Scientist: The surface this nanobody covers is a stretch of strands and flanking loops on a DUF6916 domain-containing protein from Flavisolibacter.

The target is: MEVALQLLTASDFQSQVSKDFSIHFPNEVATAQLVKVVEMPPYANVERKPFSILLQTTQKDHYYQQAIYTIEQPALGSMQIFLVPVECNEAGMQYEAVFS

The starting nanobody is: QVQLVESGGGVVQPGRSLRLSCAASGSTSNINMMGWYRQAPGKQRELVASIFGKSGFKNYADSVKGRFTISRDNSKNTMYLQMNSLKPEDTAVYYCYAQLRYRDPGRSPENYQYWGQGTQVTVSS

This is the structural model for those sequences.
């Protein structure tokens, strides 16, 4: 049930804002909430507008380095996404992915 | 492009202190996180300490909590690791690491991680 990432759009993720995603890290499966989707200006002649998503975890005393991780969401399926840890707030570490 | 240059390593007796420095140069405006990793012979490279973003959120390996302090001087693009109460098990090559925010959809994600050349820390028993 793996999804081709080039077929996903910002709208596909927008309908999942505030919903839970499962992120498969090396030593745990963490729940993350999708907190926002940001569309970006297109570069060159691309078929899909670039966009980013921001995922909120509850990881406060650790985090995982940027890498490709398996992410699952009931409406979207299973995805292999490059995540970058970008900041930690009171709820925990946030991760960002850019779709281009 | 980012270049990282470590300094401050050396040979010290147990219980002594060292201060490592890492100067960052090049396209540093997008650096999201900086940190120190170490690798002892026969072991995997491990995170020692990191410092994130504008907030300065810090993370430490359990083995160094209370003994090591990470800090940075943004005016000099320099990060420091103050290593107090050094133990023989702290002996390793220490690497500076920088992670840039992935923001250019036309570039490979691997181009957003940078490593220094490493500096040896040896704590003689």
């Amino acid at each position: 049930m793996e999804v081709a990432l080039q077929l996903l759009t910002a709208s596909d993720f927008q309908s999942q804002v505030s919903k839970d995603f499962s992120i498969h890290f090396p030593n745990e499966v963490a729940t993350a909430q999708l907190v926002k989707v940001v569309e970006m200006p297109p570069y060159a002649n691309v078929e899909r507008k670039p966009f980013s998503i921001l995922l909120q975890t509850t990881q406060k005393d650790h985090y995982y380095q940027q890498a490709i991780y398996t992410i699952e969401q009931p409406a979207l399926g299973s995805m292999q996404i490059f995540l970058v840890p970008v900041e930690c707030n009171e709820a925990g570490m946030q991760y960002e992915a850019v779709f281009s | 492009q980012v270049q990282l240059v470590e300094s401050g390593g050396g040979v010290v007796q147990p219980g002594r202190s060292l201060r490592l420095s890492c100067a960052a140069s090049g396209s540093t405006s997008n650096i999201n996180m900086m940190g120190w990793y170490r690798q002892a012979p026969g072991k995997q490279r491990e995170l020692v300490a990191s410092i994130f973003g504008k907030s300065g959120f810090k993370n430490y390996a359990d083995s160094v909590k209370g003994r090591f302090t990470i800090s940075r001087d943004n005016s000099k693009n320099t990060m420091y690791l103050q290593m107090n109460s050094l133990k023989p098990e702290d002996t390793a090559v220490y690497y500076c690491y920088a992670q840039l925010r992935y923001r250019d959809p036309g570039r490979s994600p691997e181009n957003y991680q940078y490593w220094g050349q490493g500096t040896q820390v040896t704590v003689s028993s």

How should I read the mutations?

Colleague: Every structure and binding effect here is computed, not measured. Each round mutates the working design, the best so far, and is compared with it. Numbering is sequential along each chain, without an antibody scheme.

Scientist: What does Met33→Arg do in the binder's CDR1?

Colleague: Predicted binding is weaker. Met33 rests against target Tyr63, while the mutant has no reliable pose. Perhaps a charge suits that spot less than a nonpolar chain.

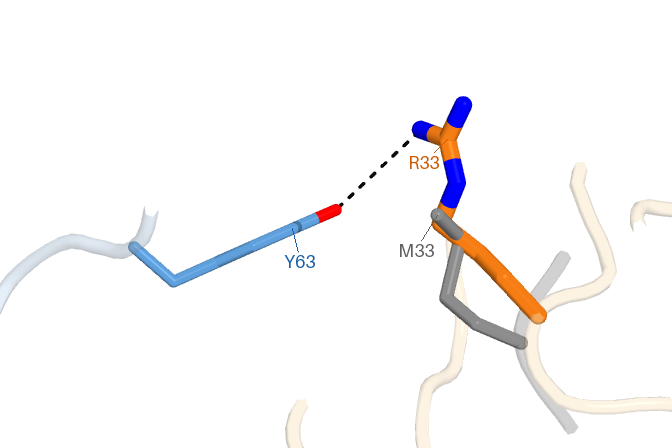
Met33→Arg beside target Tyr63, with the old side chain gray, the new one orange and target residues blue. In every panel, a dashed line is a polar contact in that particular model; a bond that most other predictions lack is treated as absent in the text.

Scientist: And Phe52→Tyr in CDR2?

Colleague: It is predicted to be harmful. Phe52 lies against target Pro85, Val86 and Met93. The mutant cannot be placed confidently, but that nonpolar patch may have no room or partner for a hydroxyl.

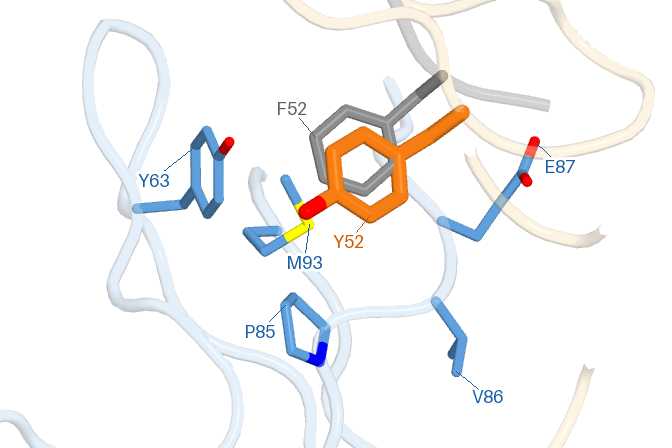
Phe52→Tyr with target Pro85, Val86 and Met93.

Scientist: What about Tyr97→Ile in CDR3?

Colleague: Predicted binding is about the same, so Tyr97 stays. It only grazes target Gln66, and isoleucine makes no lasting contact, so little seems at stake.

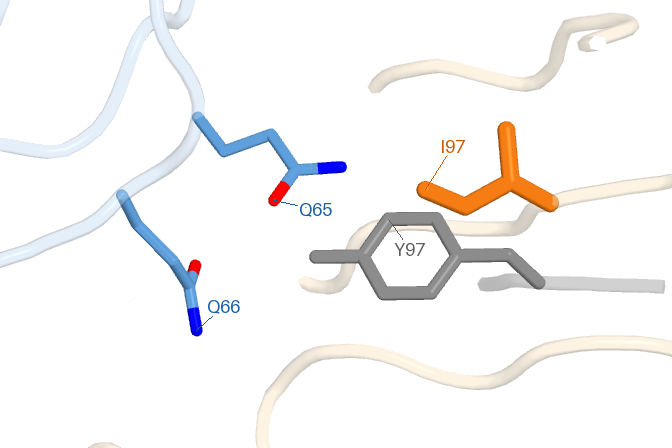
Tyr97→Ile with target Gln65 and Gln66.

Scientist: How does Phe57→Trp in CDR2 fare?

Colleague: The mutant is predicted to bind more tightly and becomes the working design. Phenylalanine touches target Cys88, whereas tryptophan also reaches Tyr63 and Met93. Its larger ring system probably buries more of this aromatic and sulfur-containing surface.

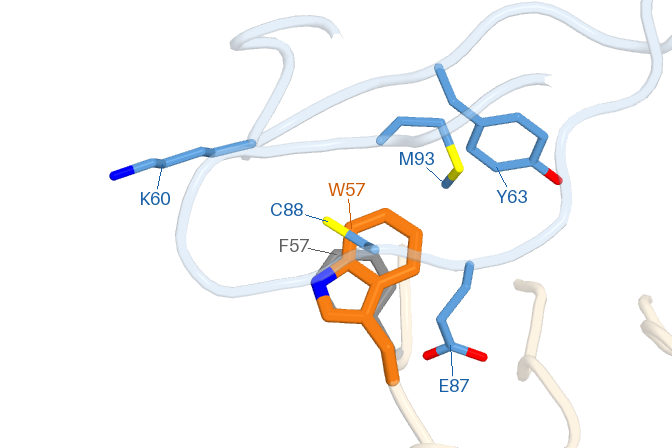
Phe57→Trp with target Tyr63, Cys88 and Met93.

Scientist: What if Phe52→Met comes with Arg101→Asn, Tyr102→Phe and Gln113→Tyr in CDR3?

Colleague: The modelled interaction gets far weaker, with no dependable pose. In the working design, Phe52 covers its nonpolar patch, Arg101 forms a salt bridge with target Glu96, Tyr102 meets target Val98, and Gln113 brushes target Gln66. Losing the Phe52 ring or the charge could matter, but their effects cannot be separated.

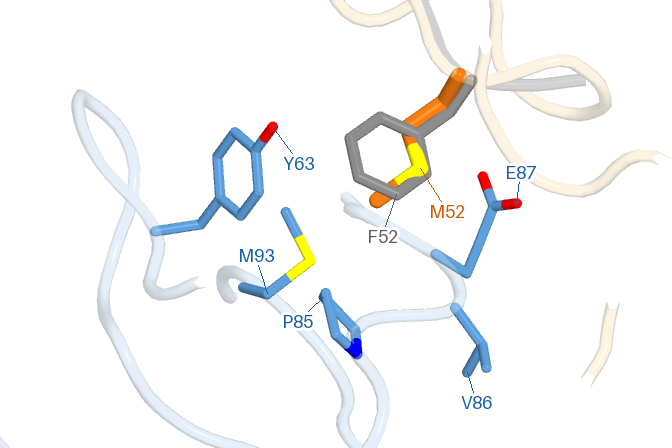
Phe52→Met with target Tyr63, Pro85, Val86 and Met93.

Scientist: And Asp104→Pro in CDR3?

Colleague: Predicted binding hardly changes, and the mutation is not kept. Aspartate has no stable partner, while proline meets target Met40, Pro50, Val98 and Ser100. Losses may offset that: binder Pro105 gives up target Pro50 and a backbone hydrogen bond to Ser100, and binder Gln99 stops packing against target Pro85.

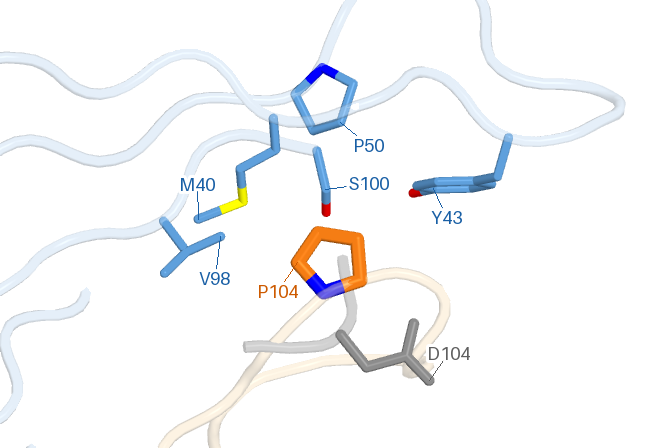
Asp104→Pro with target Met40, Pro50, Val98 and Ser100.

Scientist: What does Gln99→Asn do in the same loop?

Colleague: This variant is predicted to bind more weakly. Glutamine lies against target Gln66, Val84 and Pro85 and hydrogen-bonds to the Pro85 backbone. Asparagine only skims Gln66 and Pro85, and binder Tyr37 loses its packing against target Gln65. One carbon shorter, asparagine probably lacks the reach.

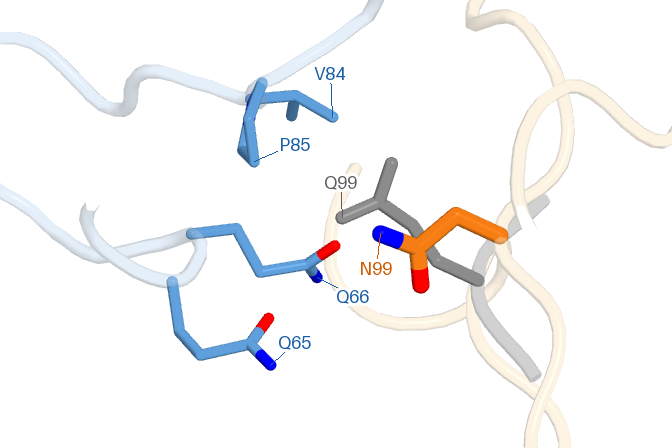
Gln99→Asn with target Gln65, Gln66, Val84 and Pro85.

Scientist: How about a round with Phe52→Val, Tyr97→Leu, Arg103→Tyr and Tyr112→Ile?

Colleague: Predicted binding is weaker, and the pose shifts. The small valine retains only target Tyr63, and binder position 103 loses its salt bridge to target Glu96. Binder Gln99 and Tyr102 also let go of target Pro85 and Val98, respectively, though binder Lys54 gains a backbone hydrogen bond to target Glu87. Positions 97 and 112 make little contact either way. No single mutation can be blamed.

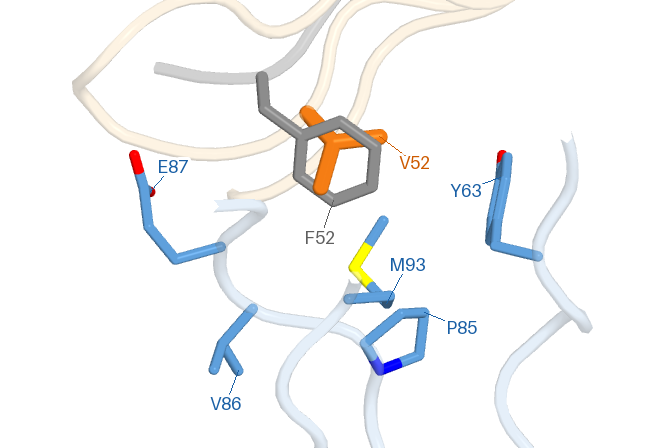
Phe52→Val with target Tyr63, Pro85, Val86 and Met93.

Scientist: And Trp57→Phe with Arg103→Ser, Gly106→Ile and Gln113→Glu in CDR3?

Colleague: Together they are predicted to be harmful. They undo the helpful tryptophan and remove a charge paired with target Glu96, while Gly106 and Gln113 have only glancing contacts to lose. Without a trustworthy pose, the cause remains uncertain.

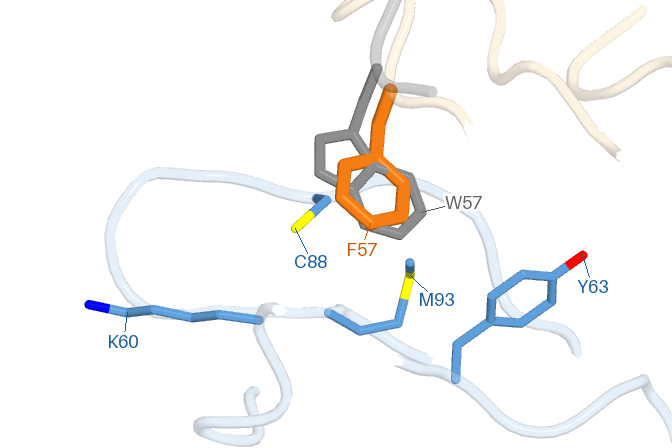
Trp57→Phe with target Tyr63, Cys88 and Met93.

Scientist: What happens with Tyr102→Pro?

Colleague: The modelled interaction gets stronger, so this is carried forward. Tyrosine contacts target Val98, while proline sits against Val84, Glu96 and Val98. Binder Gln99 also trades packing for a hydrogen bond with target Gln66. The compact ring may fit the strands more closely while restraining CDR3.

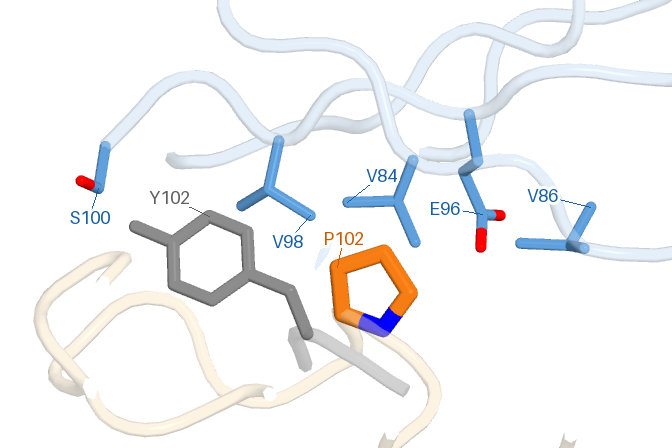
Tyr102→Pro with target Val84, Glu96 and Val98.

Scientist: What of Ser55→Arg in CDR2 with Leu100→Phe, Pro102→Val and Arg103→Leu?

Colleague: Predicted binding is far weaker, and no convincing pose emerges. Ser55 hydrogen-bonds to target Glu87, where a long arginine might not fit, and the helpful proline is gone too. Leu100 and Arg103 touch the target only lightly beforehand. Any of the four could contribute.

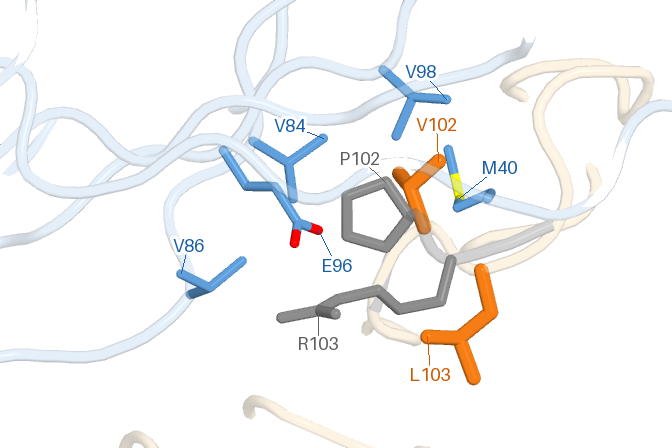
Pro102→Val and Arg103→Leu with target Met40, Val84, Glu96 and Val98.

Scientist: And Ser50→Phe, Ser55→Gly and Asn59→Asp in CDR2, with Gly106→Ser?

Colleague: That design is predicted to bind far more weakly. Ser50 and Asn59 normally engage target Tyr63, Ser55 bonds to target Glu87, and Gly106 grazes target Tyr43. Removing two hydroxyls while adding bulk and charge could disrupt CDR2's fit, but there is no reliable pose to check.

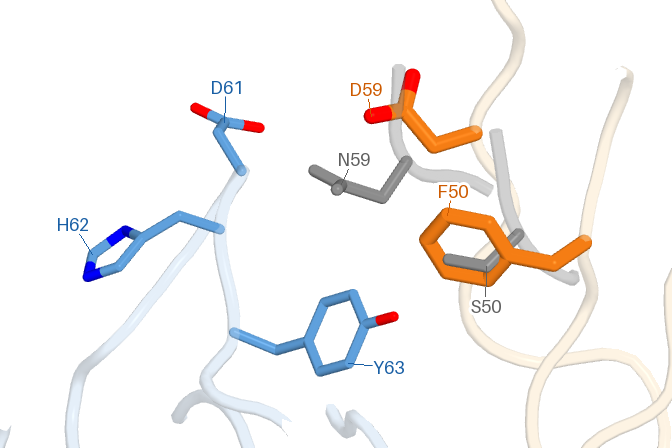
Ser50→Phe and Asn59→Asp with target Asp61, His62 and Tyr63.

Scientist: What does Asp104→Pro do now that Pro102 is present?

Colleague: Predicted binding again stays about level, so aspartate remains. Proline gives this unengaged position contacts with target Met40, Tyr43, Pro50 and Val98, but binder Pro105 loses Met40 and Pro50. The neighbours seem to trade the same surface.

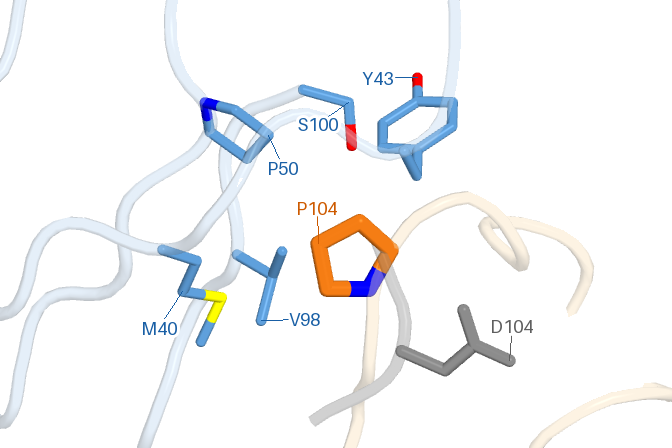
Asp104→Pro with target Met40, Tyr43, Pro50 and Val98.

Scientist: How about Asn32→Ala and Met33→Leu in CDR1, Gly53→Val in CDR2, and Asp104→Pro?

Colleague: The modelled interaction gets far stronger, and all four enter the working design. Ala32 packs against target Val86 in place of a hydrogen bond to its backbone. Leu33 settles against target Tyr63, which methionine by now only brushes. Val53 has no persistent contact, and Pro104 covers the same patch as before.

Elsewhere, binder Phe52 gains target Cys88, and binder Gln113 replaces Gln99 in hydrogen-bonding to target Gln66. Better nonpolar packing may explain the gain. Since Pro104 alone changes little, the benefit seems to need at least one of the others.

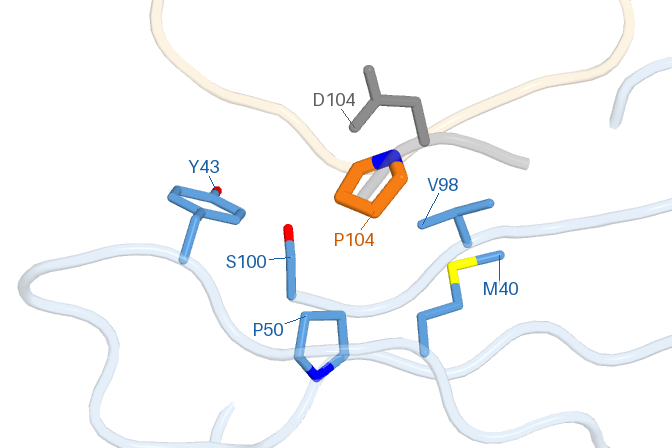
Asp104→Pro with target Met40, Tyr43, Pro50 and Val98, the old binder laid onto the new pose.

Scientist: And Gln99→Leu?

Colleague: It is predicted to be harmless but no improvement, so Gln99 stays. Leucine cannot make the side-chain hydrogen bond, yet lies against target Gln66, Val84 and Pro85, while binder Tyr97 gains a hydrogen bond to Gln66. Taken with asparagine, this suggests that maintaining packing matters more than keeping an amide.

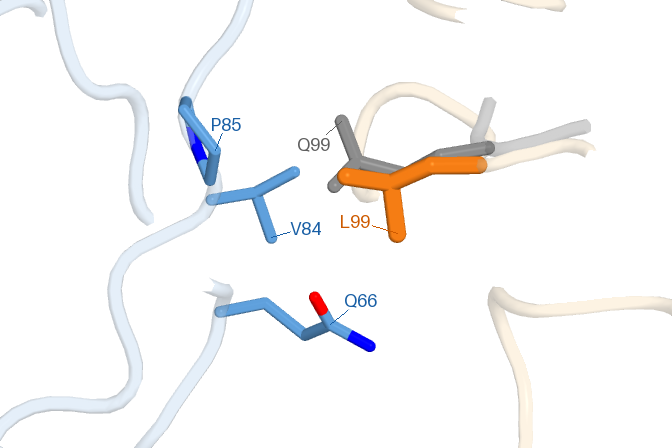
Gln99→Leu with target Gln66, Val84 and Pro85.

Scientist: What does Arg103→Ser do alone?

Colleague: Predicted binding is essentially unchanged, and the working design stands. Arg103 no longer has its salt bridge in this design, and either residue merely skims target Val98, which probably explains the tolerance.

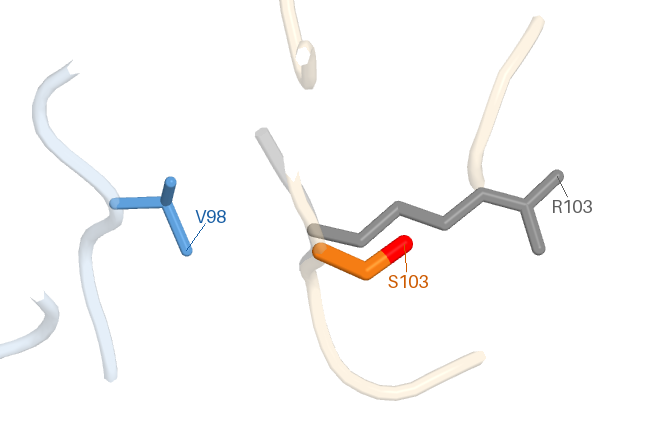
Arg103→Ser with target Val98.

Scientist: What about Pro102→Tyr, Arg103→Tyr, Pro104→Asp and Arg107→Tyr, all in CDR3?

Colleague: This round is predicted to be very harmful. Tyr102 keeps target Val84 and Val98 but loses Glu96, and Asp104 leaves its patch entirely. The other tyrosines add almost no contact. Binder Ala32 and Phe52 lose target Val86 and Tyr63, respectively, although packing around target Gln66 increases. Removing both prolines may loosen the loop, but this combination cannot establish that.

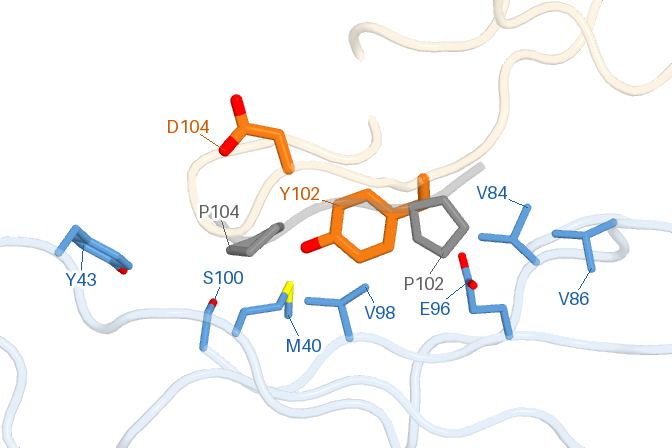
Pro102→Tyr and Pro104→Asp with target Met40, Tyr43, Val84, Glu96 and Val98.

Scientist: And Pro105→Tyr?

Colleague: The modelled interaction is about as strong as before, so it is not adopted. Proline here only grazes target Tyr43 and Ser100, whereas tyrosine rests on Tyr43 and Pro50 and hydrogen-bonds to the Pro41 backbone. Binder Pro104 gains a backbone hydrogen bond to target Ser100, while binder Gln113 loses its bond to target Gln66. Extra contacts need not bring a net gain.

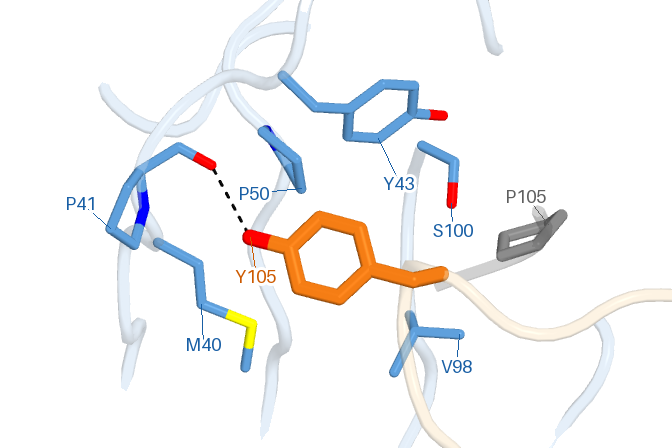
Pro105→Tyr with target Pro41, Tyr43, Pro50 and Ser100.

Scientist: Which design is best overall?

Colleague: The one carrying Asn32→Ala, Met33→Leu, Gly53→Val, Phe57→Trp, Tyr102→Pro and Asp104→Pro. It is predicted to bind far more tightly than the start, with a confidently modelled interface.

Its sequence is: QVQLVESGGGVVQPGRSLRLSCAASGSTSNIALMGWYRQAPGKQRELVASIFVKSGWKNYADSVKGRFTISRDNSKNTMYLQMNSLKPEDTAVYYCYAQLRPRPPGRSPENYQYWGQGTQVTVSS

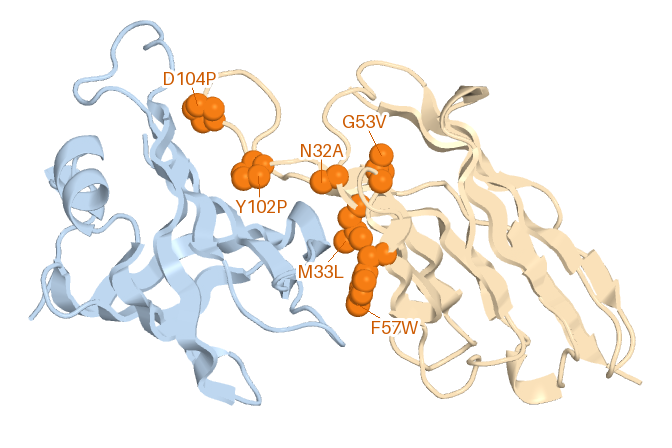
The final complex, with the target pale blue, the binder pale orange and side chains that differ from the start as orange spheres.

Scientist: So what does this target want from a binder?

Colleague: The predictions favor aromatic Phe52 and Trp57 over the target patch around Tyr63, Cys88 and Met93, and a compact Pro102 against target Val84, Glu96 and Val98. They favor nonpolar Ala32, Leu33, Val53 and Pro104 as a set. Binder position 99 appears to need a side chain that packs against target Val84 and Pro85, as glutamine and leucine do.

The best design also keeps hydrogen bonds from binder Tyr37, Ser50 and Ser55 to target Gln65, Tyr63 and Glu87, respectively, and binder Arg101's salt bridge to target Glu96, though none is tested alone. Binder positions 97, 103 and 105 tolerate the single substitutions tried. The predictions argue against arginine at 33, tyrosine at 52, asparagine at 99, and replacing several well-seated residues at once.